Target, 2-C-methyl-D-erythritol 2,4-cyclodiphosphate synthase from bacteria: MSTSLRIGHGFDTHRLEPGDGVTLGGVFIECPYRIVAHSDGDVLIHALCDALLGAIGGGDIGRLFPDSDPQYKGIDSRRLLAEVMRRIGDAGYGVVNADLSLIAQVPRVAPHVEAMRTALADALGIGRDRVNVKATTNEGMDAIGSREGLAAHAVVLLHGG
Binder, the 74-residue starting design: GSDDAAKKLLKAAVSTLKSLLNTFKKIKGPEDVEKFNAEKEKAQKKLNDKFKAEGKFDKKAIDKLAAIFNKALS

Predicted complex (target, then binder):
Amino acid sequence: MSTSLRIGHGFDTHRLEPGDGVTLGGVFIECPYRIVAHSDGDVLIHALCDALLGAIGGGDIGRLFPDSDPQYKGIDSRRLLAEVMRRIGDAGYGVVNADLSLIAQVPRVAPHVEAMRTALADALGIGRDRVNVKATTNEGMDAIGSREGLAAHAVVLLHGG
Amino acid sequence: GSDDAAKKLLKAAVSTLKSLLNTFKKIKGPEDVEKFNAEKEKAQKKLNDKFKAEGKFDKKAIDKLAAIFNKALS
């Protein structure tokens, strides 16, 4: 039994290592780090995908795109998001709003937030005024655990039925 | 009539989402995620129970719900 409003939430983390940059929210940021992941490790898109799938009861990103499948090695996470959005549409839903939070010590993302909003809004098929991206640092050691990593969480509202 | 019922349902959805989104803003780590997920499930159940008979919201109502998300994040 479906309902006209669905709420989804996703959370994802990845470790950082020395490297030449990270991709976050579909935007490459040159910095002395890389994300340790099978895909490009875009933690914002991954959390968003999990939020979207969770809202329709469709599993999670690891179930749909397992690390054991070589076709996903190094994949641009925007392609994963596109497939998730096809599933959202097949389930009869559209996205009303998405809110994403990055928790990271590095890199600085503030200069890139507007580009991220644009990329994510395009992928979700909604206006930029319905996509929010913000970043915070972990002030203590208690929230995410590791200063050598990134975390993201996302909440979405879907409408359909 | 049915217009009054739809307005009551929208008001309930707005209240439920505002409450939930205020807790979303407070997530700082994995332990907060687990607590938020419990609140999200309660909110989803409340929406499910209230909307089983109603069908879809119109565009005006959806725009209002989107505005709630925007305000909760600012």

Let's begin with the site. This enzyme belongs to a bacterial route to isoprenoids, and the binder lay mostly across its strands. One stretch ran from the target's Thr3 to His9, with Phe11 just beyond. Around it were Val96, Asn97 and Asp99, the segment from Asp129 to Asn132, and the strand from His153 to His159. So the surface offered greasy side chains, several histidines, and a few charges, notably Arg130 and Asp99.

The binder was three helices. Helix 1 brought Leu17, Leu20, Leu21 and Phe24; helix 2 brought Val33, Asn37, Lys40, Gln44 and Leu47; helix 3 brought Ile62, Asp63, Ala66, Phe69 and Asn70. Nothing here was measured: the structures were computed, and the effect of each replacement was read from how well a structure prediction model rated the interface.

Trial 1 was K40M, in the middle of helix 2. Computed binding went down, so the starting design stayed the best design so far. Lys40 had packed against the target's Ile7 and Gly8. Met40 kept both and added His9, while the binder's Phe57 lost its packing on His159. Perhaps the lost positive charge mattered more than the added contact.

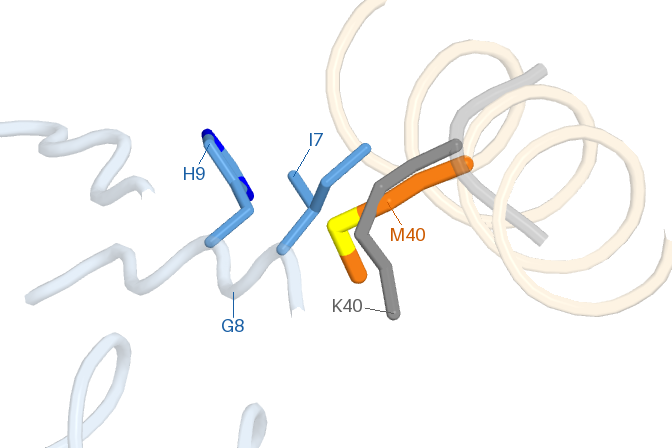
K40M on helix 2, with the target's Ile7, Gly8 and His9; the old side chain is gray, the new one orange and the target blue. In every panel, a dashed line is a polar contact in that particular model; the text follows the consensus of the predictions, so the two can differ.

Trial 2 was K52R, near the end of helix 2. Computed binding went down sharply, and the replacement was dropped. Lys52 had held no steady contact with the target, and with Arg52 the model could not settle on a trustworthy placement. Both residues are positively charged, and the contacts don't explain the fall.

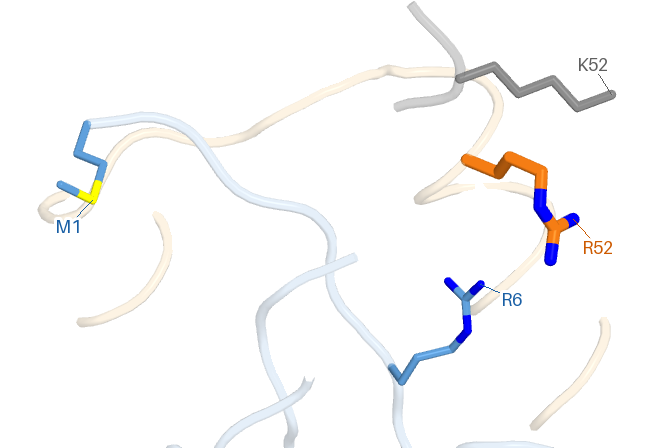
K52R on helix 2, with the target's Met1 and Arg6.

Trial 3 combined F24H on helix 1, G55Y in the loop before helix 3, and A66D on helix 3. Down went computed binding, by a large margin, and the starting design stood. Phe24 had packed against the target's His9, Asp99, His153, Ala154 and Val155; Gly55 had made a backbone hydrogen bond to Ser4; Ala66 had packed on Arg130. The variant had no reliable pose, so its new contacts can't be read. Giving up the large, greasy phenylalanine may have hurt, but the three replacements were not separated.

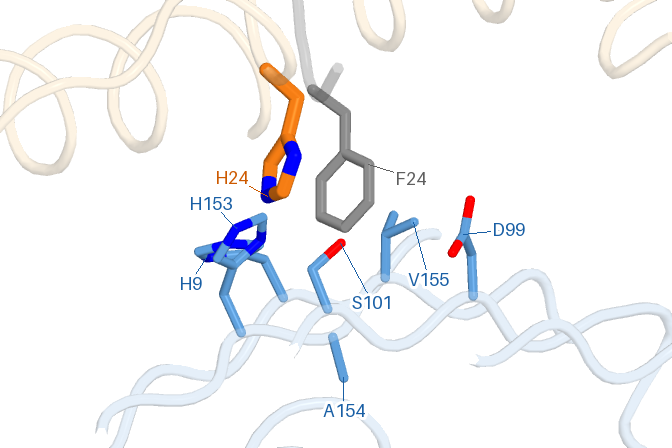
F24H, laid onto the earlier design's pose, with the target's His9, Asp99, Ser101, His153, Ala154 and Val155.

Trial 4 was K28L, in the loop between helices 1 and 2. Again computed binding went down a long way, and the replacement was not kept. Lys28 had only grazed the target's Ile103, and the model was unsure where the leucine variant sat. Such a slight contact does not account for so large a drop.

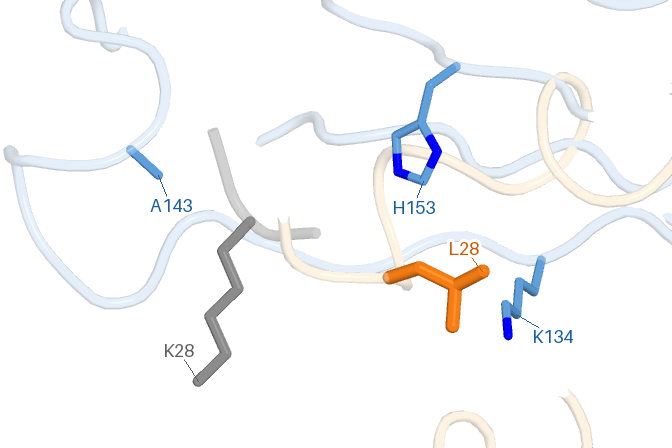
K28L, laid onto the earlier design's pose, with the target's Lys134, Ala143 and His153.

Trial 5 brought together S19K on helix 1, F57M in the loop before helix 3, and N70Q on helix 3. Computed binding went up strongly, and this triple variant became the best design so far. Position 19 had no steady target contact before or after. Phe57 had packed on Leu5 and His159 and made a backbone hydrogen bond to His159; Met57 kept only Leu5. Asn70 had hydrogen-bonded to Asn97, Asn132 and the backbone of Asp129, whereas Gln70 packed on Asp129 and Arg130. Elsewhere, Lys40 now reached His9, and Ala66 gained a backbone hydrogen bond to Asn97. The longer glutamine may have suited this polar patch, but the gain belongs to the three together.

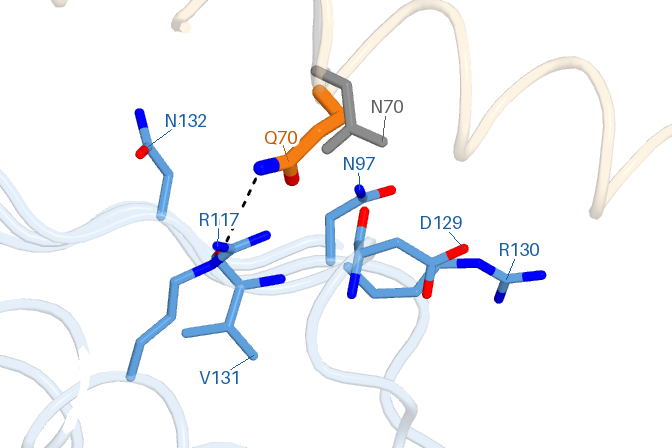
N70Q on helix 3, with the target's Asn97, Arg117, Asp129, Arg130, Val131 and Asn132.

Trial 6 was D63A, on helix 3. Computed binding dropped heavily, and the trial 5 design was retained. Asp63 had formed a salt bridge with the target's Arg130; Ala63 had no steady contact. The whole pose shifted, and Ile27, Pro30 and Val33 lost packing on His9 or Phe11. The likely reason is simple: alanine cannot answer arginine's charge.

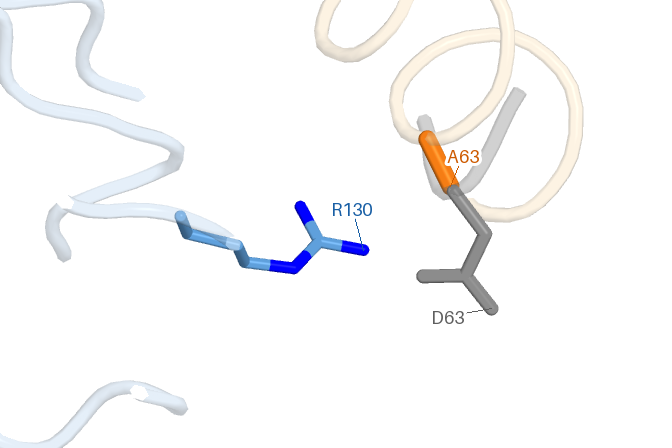
D63A on helix 3, with the target's Arg130.

Trial 7 was A66G, one helical turn further along. Computed binding was far lower, and the replacement was set aside. Ala66 had packed on Arg130 and made a backbone hydrogen bond to Asn97. Gly66 only brushed Val96, Asn97, Arg130 and Leu157. The pose moved too: Phe24 lost Ala154, and Ile27 lost both His9 and His153. Removing even a small side chain may have loosened the fit here.

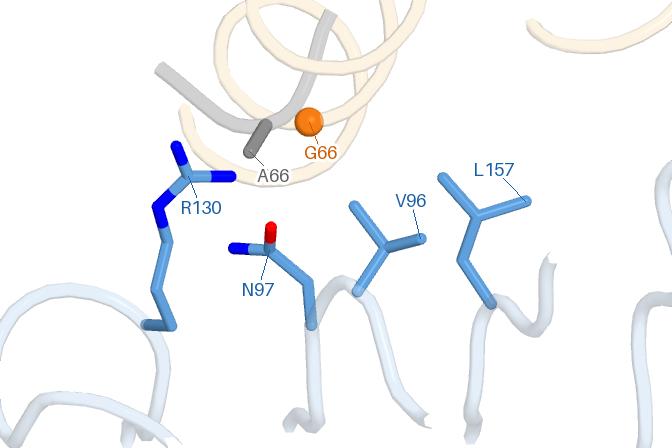
A66G on helix 3, with the target's Val96, Asn97, Arg130 and Leu157.

Trial 8 was I27L, in the loop after helix 1. Computed binding went up, a plain gain, and the variant became the best design so far. Ile27 had packed on the target's His9 and His153, and Leu27 did the same. The listed difference was next door, where Lys28 gained a backbone hydrogen bond to His153. Leucine and isoleucine are equally greasy but differently shaped, so a better fit in the loop is a reasonable guess.

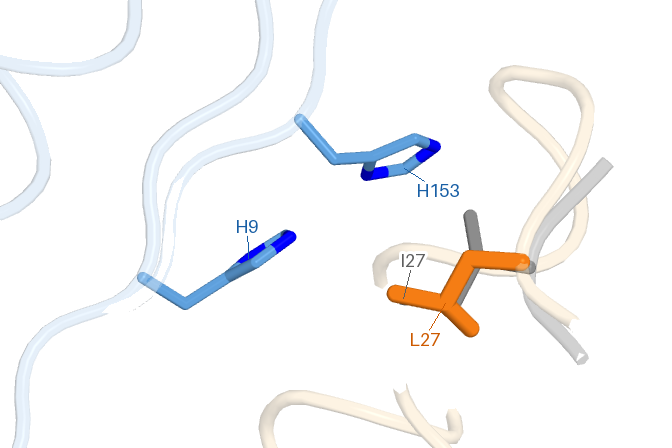
I27L in the loop after helix 1, with the target's His9 and His153.

Trial 9 joined D4E and L10M, both on helix 1, to K40M on helix 2. Computed binding went down sharply, leaving the trial 8 design in place. Positions 4 and 10 had no steady target contact in either version. Met40 held the same three neighbors as Lys40: Ile7, Gly8 and His9. Elsewhere, Leu17 lost Ile7 and Leu157, and Gln44 lost its bond to the backbone of Leu5. The lost charge at position 40 may again have counted, though three changes share this result.

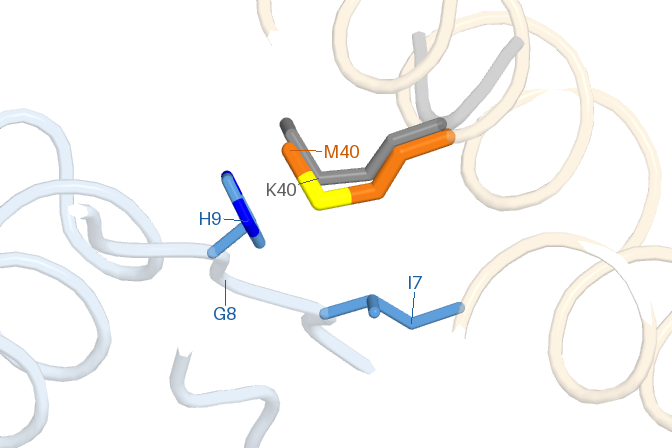
K40M on helix 2, with the target's Ile7, Gly8 and His9.

Trial 10 put S2K on helix 1 together with K59L and D63E on helix 3. The outcome was a steep fall in computed binding, and nothing was carried forward. Position 2 touched nothing steadily, before or after, and Leu59 merely grazed His159. Glu63 kept the salt bridge with Arg130, yet Ala66 lost its packing on that arginine and Gln70 lost its bond to the backbone of Val131. The longer acid may have disturbed its neighbors, but the trial cannot separate it from the other two.

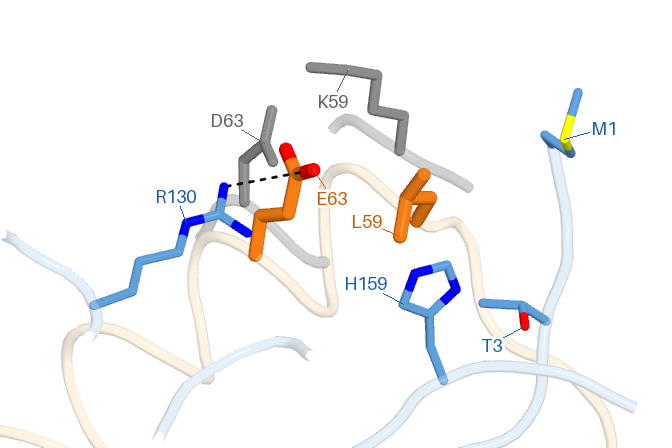
D63E and K59L on helix 3, with the target's Met1, Thr3, Arg130 and His159.

Trial 11 was L21D, on helix 1. Computed binding went down severely, and Leu21 stayed. It had packed on the target's Val155. Asp21 found a hydrogen bond to Ser101 and a salt bridge with Lys134, but it also sat close to Asp99, a like charge. The pose shifted, and Phe24 left His9 for Phe11. New polar bonds apparently did not repay the loss of a greasy side chain.

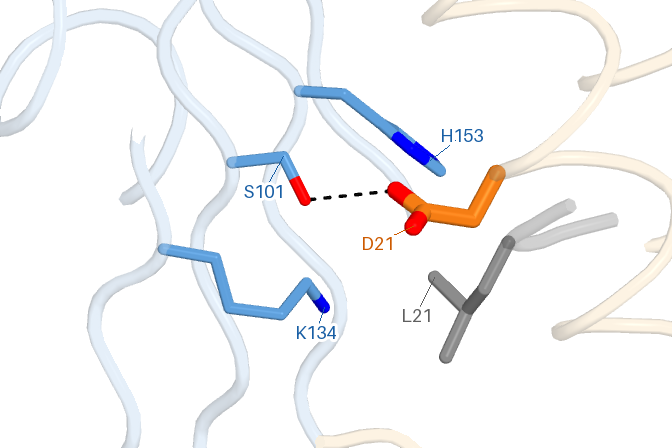
L21D, with the old binder laid onto the new pose, and the target's Ser101, Lys134 and His153.

Trial 12 returned to A66G, now with Leu27 in the background. Computed binding was essentially unchanged, and the best design so far kept its alanine. Gly66 held the backbone hydrogen bond to Asn97 but lost the packing on Arg130. Asp63 exchanged its salt bridge with Arg130 for a backbone hydrogen bond to the same residue. The same replacement had cost a great deal beside Ile27, so its effect seems to depend on the surrounding design.

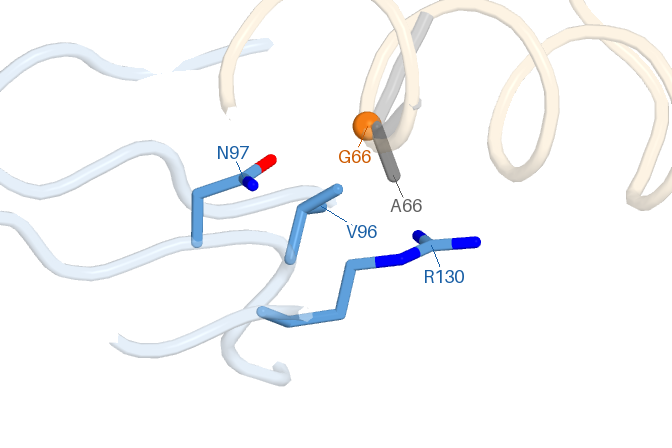
A66G on helix 3, with the target's Val96, Asn97 and Arg130.

Trial 13 combined S2K, L21D and A66G. Computed binding went down by a wide margin, and the best design so far was unchanged. Lys2 made no steady contact. Asp21 again bonded to Ser101 and Lys134 near the like-charged Asp99, and Gly66 kept its backbone bond to Asn97. As in trial 11, the pose shifted, and Leu20 lost Ile7. The charge at position 21 is the likeliest culprit, since L21D alone had done similar harm.

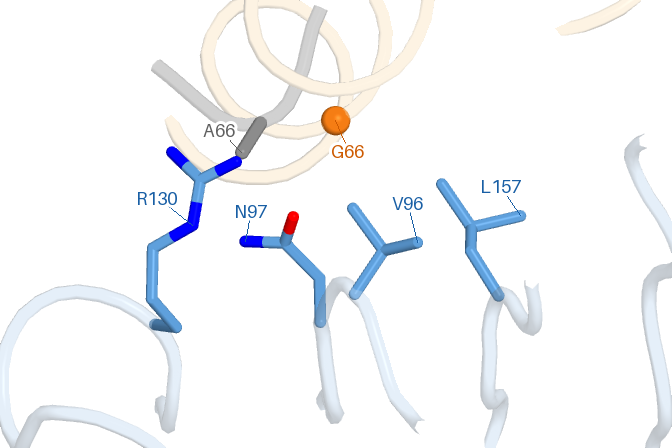
A66G on helix 3, with the target's Val96, Asn97, Arg130 and Leu157.

Trial 14 grouped L21D, N37L and A66G. Computed binding again fell far, and all three were dropped. Asn37, on helix 2, had hydrogen-bonded to the target's His9; Leu37 packed on Phe11 instead. Asp21 made its bonds to Ser101 and Lys134, and the pose shifted once more. L21D probably accounts for much of this, which leaves the effect of N37L unknown.

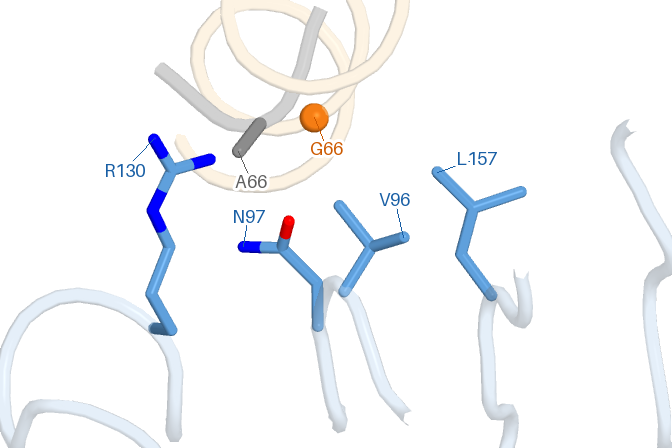
A66G on helix 3, with the target's Val96, Asn97, Arg130 and Leu157.

Trial 15 was L47I, on helix 2. Computed binding went down greatly, and Leu47 was kept. It had packed on the target's Leu5 and Ile7, while Ile47 just grazed Leu5. Hydrogen bonds from Asn37 to His9 and from Gln44 to the backbone of Leu5 were also lost. Both residues are greasy, so shape, rather than polarity, probably made the difference.

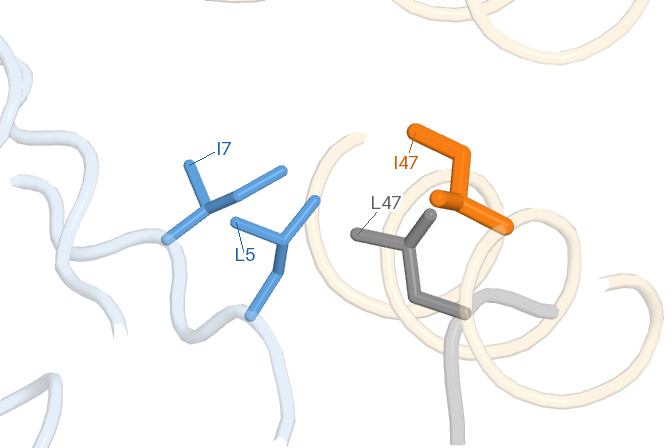
L47I on helix 2, with the target's Leu5 and Ile7.

Trial 16 set F24A on helix 1 beside D63N and A66Q on helix 3. Computed binding collapsed, and the best design so far remained. Phe24 had its five-residue patch around His153, Asp63 its salt bridge with Arg130, and Ala66 its place beside Arg130 and Asn97. No dependable pose came back to show what replaced them. Losing both a large aromatic and a negative charge would fit the fall, though the shares are unknown.

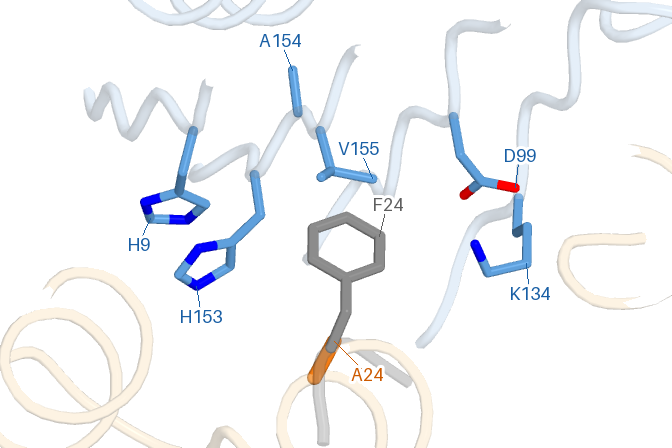
F24A, laid onto the earlier design's pose, with the target's His9, Asp99, Lys134, His153, Ala154 and Val155.

Trial 17 combined L47P on helix 2 with A66K and L73F on helix 3. Computed binding went down drastically, and the replacements were rejected. Leu47 had packed on Leu5 and Ile7, Ala66 on Arg130, and Leu73 on Asp99. The model gave no pose worth reading. Proline tends to disrupt helices, which may be part of the answer, but the other two changes came with it.

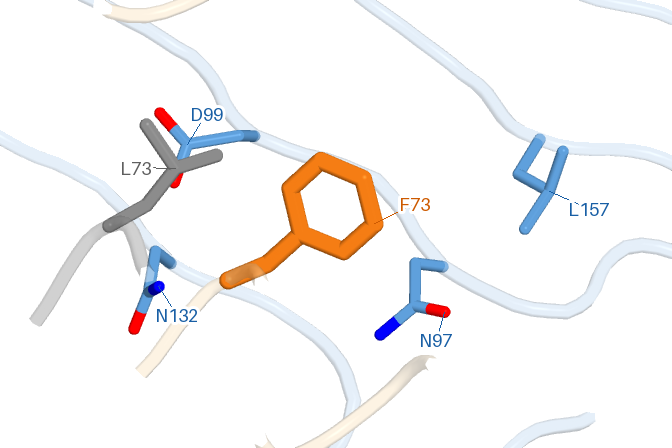
L73F, laid onto the earlier design's pose, with the target's Asn97, Asp99, Asn132 and Leu157.

That left the trial 8 design as the best overall, with computed binding far above the start. It carried S19K, I27L, F57M and N70Q: GSDDAAKKLLKAAVSTLKKLLNTFKKLKGPEDVEKFNAEKEKAQKKLNDKFKAEGKMDKKAIDKLAAIFQKALS

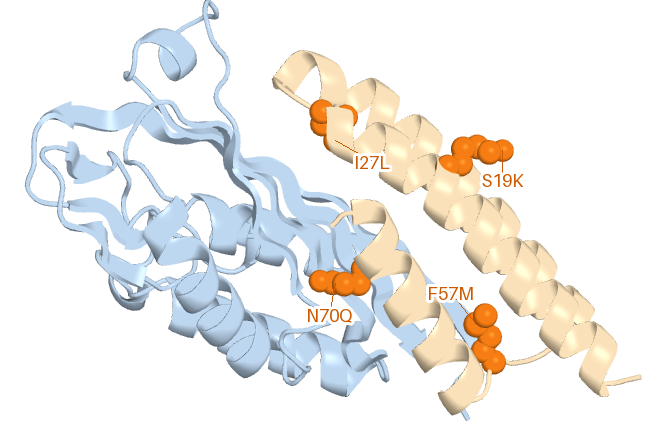
The whole complex, target pale blue and binder pale orange, with the side chains that differ from the start as orange spheres.

So what did this target want from a binder, as far as the predictions go? They favored a greasy face on helix 1. Leu21 belonged against Val155, and an acid there was costly every time. Phe24 filled the patch around His9 and His153; both smaller or more polar substitutes came with steep losses, though always in company. At position 27, leucine was preferred to isoleucine.

On helix 2, the predictions favored leucine at 47, against Leu5 and Ile7, and even isoleucine was a poor substitute. Lysine was the better choice at 40. Lys52, and Lys28 in the loop before this helix, were also best left alone, for reasons the contacts don't show.

On helix 3, they favored an acid at 63 to pair with Arg130. Aspartate was the safe choice, and glutamate remains unresolved. Position 66 wanted something small: alanine was reliable, glycine was tolerated only in the later background, and larger or charged side chains appeared only in failed combinations. Gln70 and Met57 arrived with the largest gain, shared with Lys19, so keep them as a set until someone tests them singly.

Above all, avoid placing an acid near Asp99 or giving up the negative charge that faces Arg130.